Side-chain replacements in a nanobody against a Bacteroidota thioredoxin family protein

Target sequence: MKWIELKEAGQLEAINKASSEKAQIIFKHSTQCNISADAMDEMNKMDAEAWYLDLLAHRDISNLIAEQYQIRHQSPQVLVIKNNEVVYHESHWRIKAEVIKEASAS

Starting nanobody: QVKLEESGGGLVQAGGSLRLSCAASGSVDSIDYYGWFRQAPGKEREFVADIDVEDGRPYYADSVKGRFTIYRDNYKNTVYLQMNSLKPEDTAVYYCNAEDDEDDYEYWGQGTQVTVSS

A model of the two together, with the target as the first chain:
Amino acid sequence: MKWIELKEAGQLEAINKASSEKAQIIFKHSTQCNISADAMDEMNKMDAEAWYLDLLAHRDISNLIAEQYQIRHQSPQVLVIKNNEVVYHESHWRIKAEVIKEASAS
Amino acid sequence: QVKLEESGGGLVQAGGSLRLSCAASGSVDSIDYYGWFRQAPGKEREFVADIDVEDGRPYYADSVKGRFTIYRDNYKNTVYLQMNSLKPEDTAVYYCNAEDDEDDYEYWGQGTQVTVSS
């Protein structure tokens, strides 16, 4: 897994634009939460690239994601975006690498 | 500021049933998920089931699917785990869990012992 830090609101526009060519993965993570650590271990089973959102540092970006895509915030949470739309999202112990991989396929 | 109190554990024969309860108190309005985990002696804690507070949809570990049912009573702030067709392998301390996704906090109860005899 290759993690790219999502730390500026302007990156959401870049993510949406890139999603027209290649599925984009956003992962919301909190270092205060064991569930987030387990979810990150599951994500690390993939050979893929994903955006890492530190929820403790960037709550504002998390709020923008929830508003922009109309998907309730959850922690941890994964979102898969194609053509400016979330085609898959999941949270907590329900996050599975194989399902994310399938949702990311063109 | 959320307290979880489990009850309903005990000794039961294989094939029997138990219902676990988890009473939640305190700042419960912010809780997004309730779950059940279990831990047998000498083993790692294992996910059993959870329930999404908003849409009420349950999720189960494969080992309990079809035998266990998680559900909640919004009025009482109580989460239940109905355990049917119990096996000796289900013997463990069962822990209630709650997560507040807005504040990224998780809460745990003290656990209730379930013992399934052959």

The target site comprised helical residues, including Asn34, Ile35 and Arg59, and loops spanning Ser30 to Cys33, Leu55 to Leu56, Arg72 to Ser75 and His92 to Lys96. All structures and binding effects were computed, not measured. Numbering is sequential along each chain, not by an antibody scheme. Each step altered the template, the best binder design up to that point.

1. Asparagine in place of Asp52 and leucine in place of Pro58 were tested in CDR2. The aspartate had formed a salt bridge with target Arg72, and the proline had grazed target Arg94. The pair was predicted to hurt binding and was dropped. No reliable pose emerged; losing the charge pair was one possible cause.

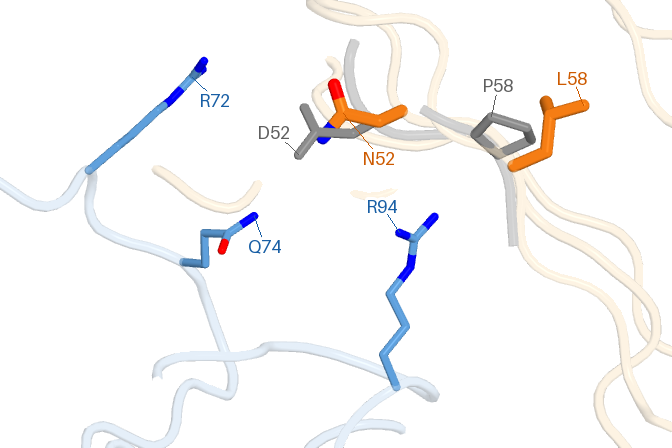
Asn52 and Leu58 near target Arg72, Gln74 and Arg94, with old side chains gray, new ones orange and target residues blue. These views use one predicted model apiece and draw its polar contacts as dashes; a bond that most other predictions lack is treated as absent in the text.

2. Asparagine replaced Tyr33 (CDR1), which had contacted target Gln74, Ser91 and His92, and phenylalanine replaced Glu106 (CDR3), which had hydrogen-bonded to target Asn34. The modelled binder appeared to bind just as tightly, and the template stood. Asn33 retained only the His92 packing, while Phe106 lay against target Cys33 and Ile35, perhaps offsetting lost hydrogen bonds.

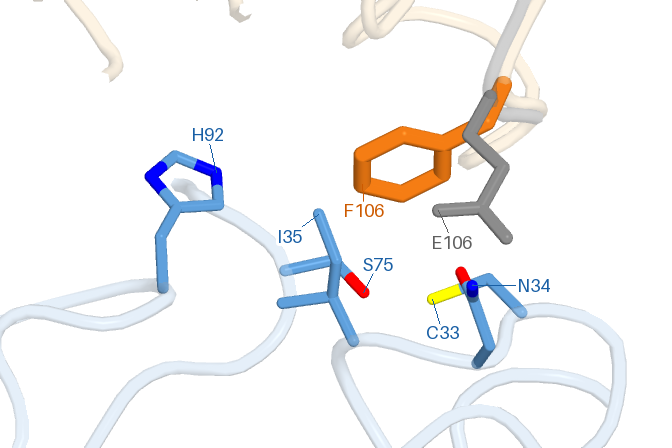
Phenylalanine in place of Glu106, with target Cys33, Asn34 and Ile35.

3. Aspartate replaced both Tyr33 and Glu106, the same partners of target His92 and Asn34. This variant was predicted to bind more tightly and became the template. Asp33 hydrogen-bonded to His92. Asp106 kept the bonds to Asn34 and added others to the target backbone at Gln32 and Ile35. A shorter acid may have seated CDR3 closer, though neither replacement was isolated.

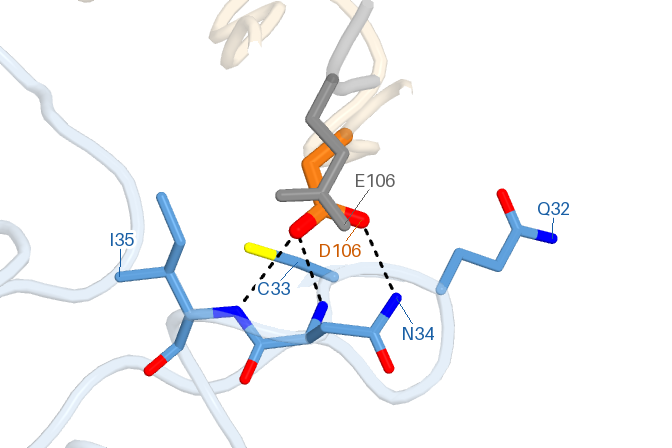
Aspartate in place of Glu106, with target Gln32 to Ile35.

4. Leucine replaced Asp50 (CDR2), the salt-bridge partner of target Arg94, and arginine replaced the nearby Pro58. Carrying both, the binder was predicted to bind far worse, and they were discarded. The pose was uncertain. Removing an acid and adding a positive charge beside Arg94 were both plausible liabilities.

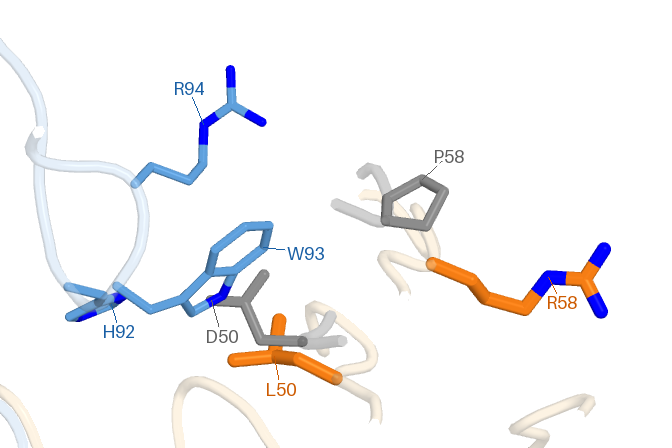
Leu50 and Arg58 with target His92, Trp93 and Arg94.

5. Tryptophan replaced Asp50, removing the acid facing target Arg94, and leucine replaced Tyr105 (CDR3), which had rested on target Gln32. The binder ended up weaker in the prediction, so the template stayed. No dependable pose was found. The lost salt bridge, shared with step 4, was the likeliest cause, although both steps included a second replacement.

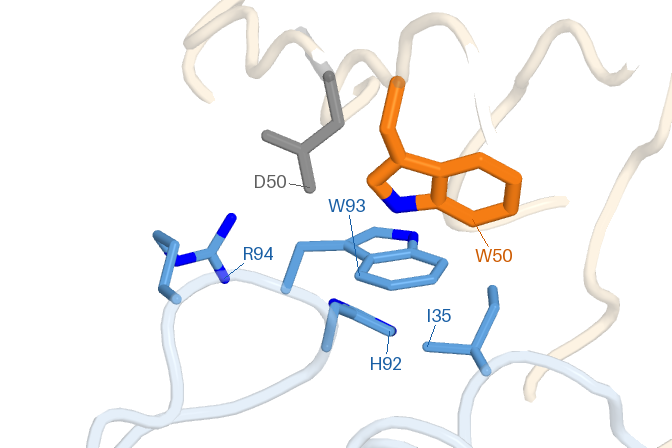
Tryptophan in place of Asp50, with target His92, Trp93 and Arg94.

6. Leucine replaced Tyr59 (CDR2), which had packed against target Arg94, and asparagine replaced Tyr105, the neighbor of target Gln32. Together they neither helped nor hurt computed binding and were not kept. Leu59 touched target Trp93 and Arg94, and Asn105 still met Gln32, suggesting that neither contact required a ring.

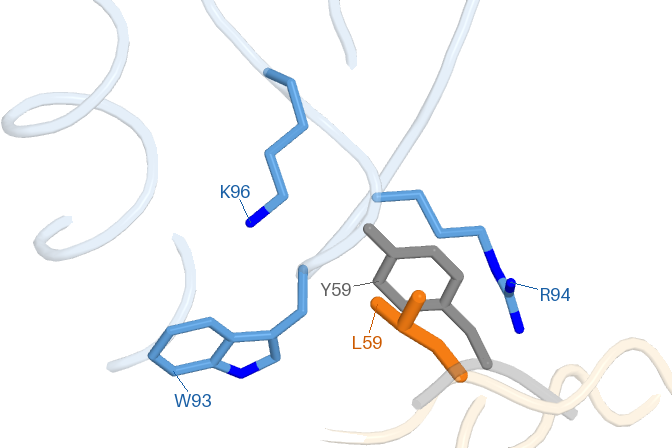
Leucine in place of Tyr59, with target Trp93, Arg94 and Lys96.

7. Glycine replaced Asp104 (CDR3), which had formed a salt bridge with target Arg59 and contacted target Ser30, Leu55, His73 and Ser75. Predicted binding appeared just as tight, and the template was retained. Only the backbone bond to Ser30 survived, but binder Asp103 took over the salt bridge, possibly compensating.

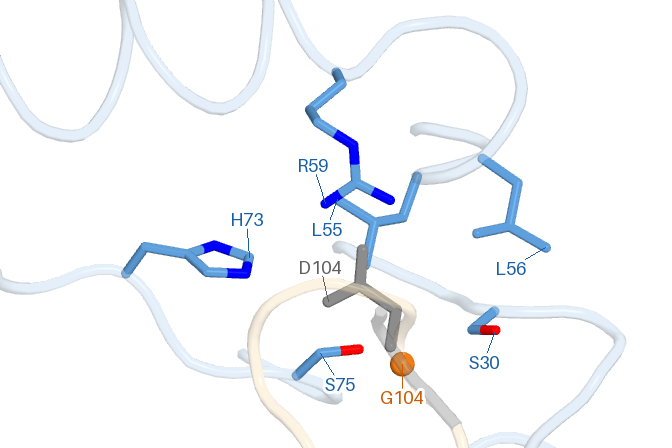
Glycine in place of Asp104, with target Ser30, Leu55, Arg59, His73 and Ser75.

8. Glutamate replaced Asp32 (CDR1), which had hydrogen-bonded to target Gln74, and alanine replaced Tyr59, which had lain against target Arg94. The variant was expected to bind less tightly and was set aside. Its pose was unresolved. Alanine may have been too small for packing that leucine had preserved, or the longer acid may have fitted poorly.

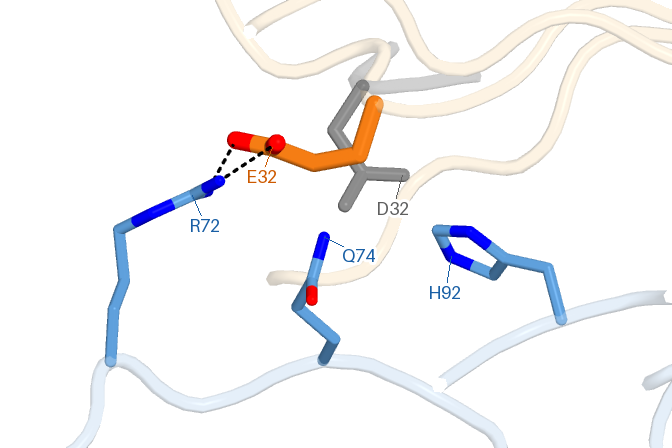
Glutamate in place of Asp32, with target Arg72, Gln74 and His92.

9. Isoleucine replaced Glu54 (CDR2), a salt-bridge partner of target Arg72, and tyrosine replaced Asp101 (CDR3), which had touched target His73 and hydrogen-bonded to the backbone of target Ser75. Carrying these, the binder was predicted to bind better and became the template. Ile54 packed on Arg72, Tyr101 bonded to His73 through its own backbone, and framework Trp108 reached target Ile35. Shedding two acids may have lowered the cost of excluding water from the interface.

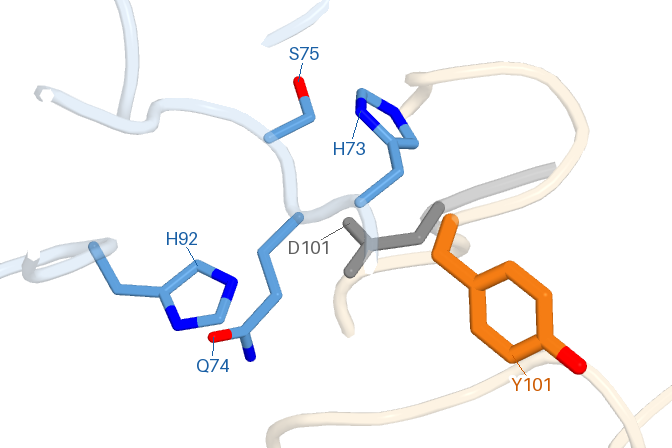
Tyrosine in place of Asp101, with target His73, Gln74, Ser75 and His92.

10. Tyrosine returned in place of Asp33, which had hydrogen-bonded to target His92, and asparagine replaced Asp104, the partner of target Arg59. The modelled binder ended up binding like the template, which was kept. Tyr33 packed on target His92 and Arg94, while Asn104 preserved the aspartate's contacts except the salt bridge. As in step 7, the charge at position 104 seemed dispensable.

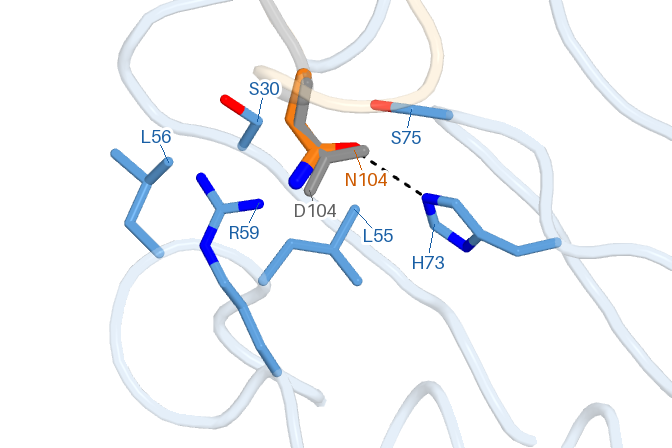
Asparagine in place of Asp104, with target Ser30, Leu55, Arg59, His73 and Ser75.

11. Alanine replaced Asp55 (CDR2), which had only brushed target Arg72, and glutamate replaced Asp106, which had contacted target Cys33 and Asn34. The pair hurt predicted binding and was rejected. Ala55 made no lasting contact. Glu106 kept the local contacts, but binder Asp52 lost its salt bridge to Arg72 and binder Phe37 left target Ile35. The longer acid may have shifted the binder, though Ala55 could also have been responsible.

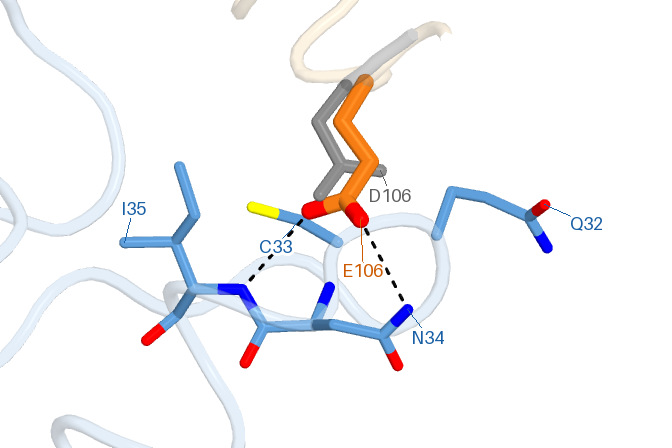
Glutamate in place of Asp106, with target Gln32 to Ile35.

12. Isoleucine replaced Glu99 (CDR3), which had packed against target Ile35 and His92. The modelled binder appeared to bind far more tightly and became the template. Ile99 touched the same two residues, and binder Asp106 regained a backbone bond to target Gln32. A hydrocarbon side chain probably suited this surface better than a carboxylate, which is costly to bury without a charged partner.

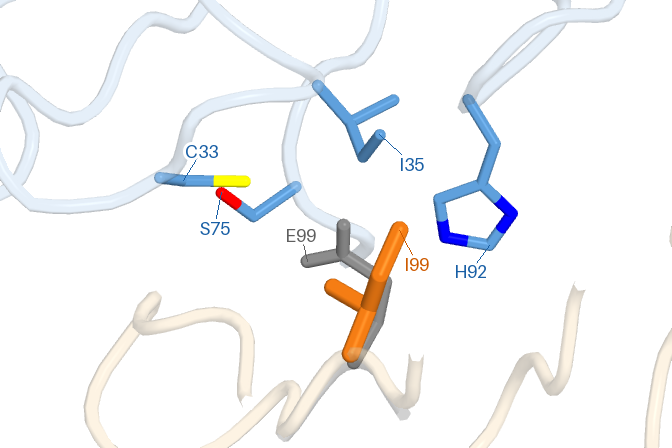
Isoleucine in place of Glu99, with target Cys33, Ile35, Ser75 and His92.

13. Serine replaced Asn97 (CDR3), which had also packed against target Ile35. Taken alone, this replacement was predicted to weaken binding and was not carried forward. Ser97 scarcely reached Ile35, and binder Asp106 lost its backbone bond to target Gln32. The smaller residue probably left the patch underfilled.

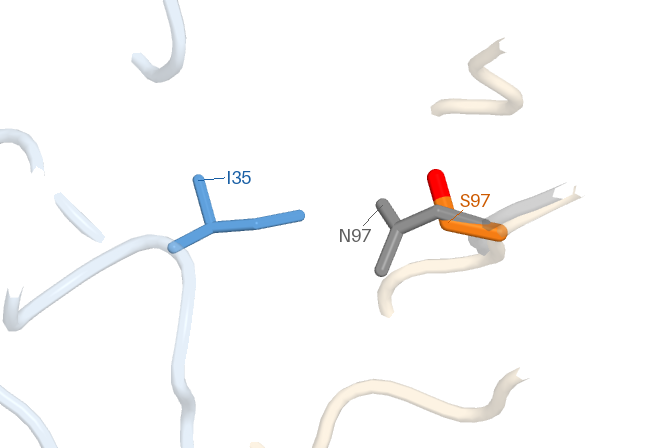
Serine in place of Asn97, with target Ile35.

14. Threonine replaced Asp55, which had lightly touched target Arg72, and arginine replaced Asp103 (CDR3), which had skimmed target Leu56 and Arg59. Carrying both, the binder was expected to bind like the template, which stood. Thr55 stayed marginal to Arg72, and Arg103 only brushed target Gln32 and Leu56. Their peripheral locations likely explained the tolerance.

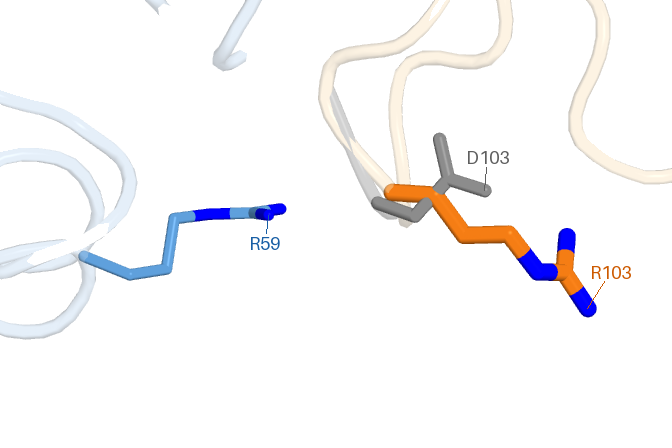
Arginine in place of Asp103, with target Arg59.

15. Aspartate replaced Pro58, which had made only glancing contact with target Arg94. Computed binding ended up about the same, and the proline was kept. Asp58 also barely met Arg94 and formed no salt bridge. Proline itself therefore seemed unnecessary, although this did not clear the leucine and arginine tried earlier.

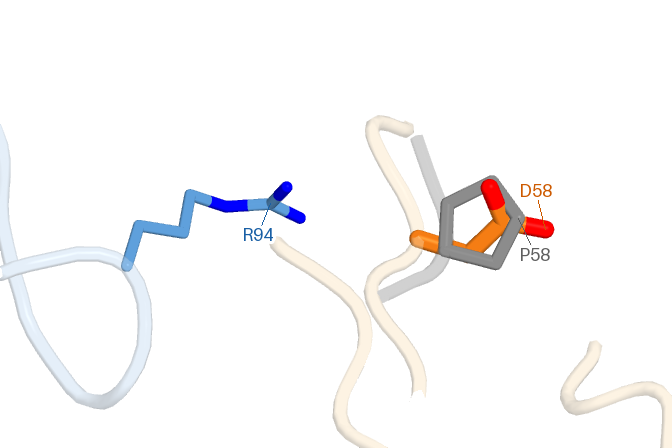
Aspartate in place of Pro58, with target Arg94.

16. Glutamate replaced Tyr101, whose backbone had hydrogen-bonded to target His73. This was predicted to hurt binding severely and was discarded. Glu101 kept that bond and added contacts with target Gln74, Ser75 and His92, while binder Asp106 lost its backbone bond to target Gln32. The local contacts did not explain so large a loss. A penalty for burying an acid here would fit both this result and step 9.

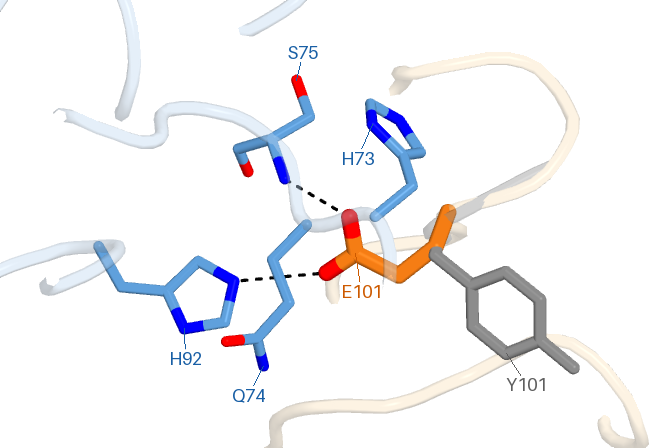
Glutamate in place of Tyr101, with target His73, Gln74, Ser75 and His92.

The best design came from step 12 and carried Asp33, Ile54, Ile99, Tyr101 and Asp106. It was predicted to bind far better than the starting nanobody, with moderate confidence in the modelled interface.

Final nanobody: QVKLEESGGGLVQAGGSLRLSCAASGSVDSIDDYGWFRQAPGKEREFVADIDVIDGRPYYADSVKGRFTIYRDNYKNTVYLQMNSLKPEDTAVYYCNAIDYEDDYDYWGQGTQVTVSS

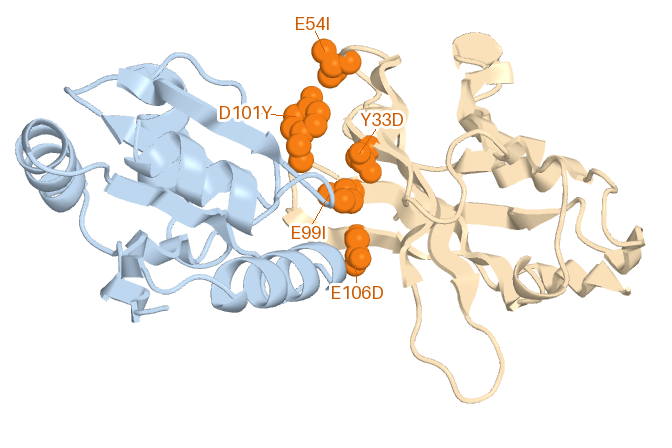
The final complex, with the target pale blue, the binder pale orange and side chains that differ from the start as orange spheres.

Overall, the predictions favored nonpolar packing around target Ile35 and His92, with isoleucine at binder position 99 and asparagine over the smaller serine at 97. Near target His73, they favored tyrosine over an acid at 101. Evidence from paired replacements also supported aspartates at 50 and 52, facing target Arg94 and Arg72, a short acid at 106 beside target Asn34, and a sizeable side chain at 59 against target Trp93 and Arg94. Binder positions 33, 55, 58 and 103 to 105 tolerated at least some change. The features to avoid were acids at 99 and 101, a smaller residue at 97 and, less certainly, loss of the acids at 50 and 52, even where a replacement offered additional hydrogen bonds or bulk.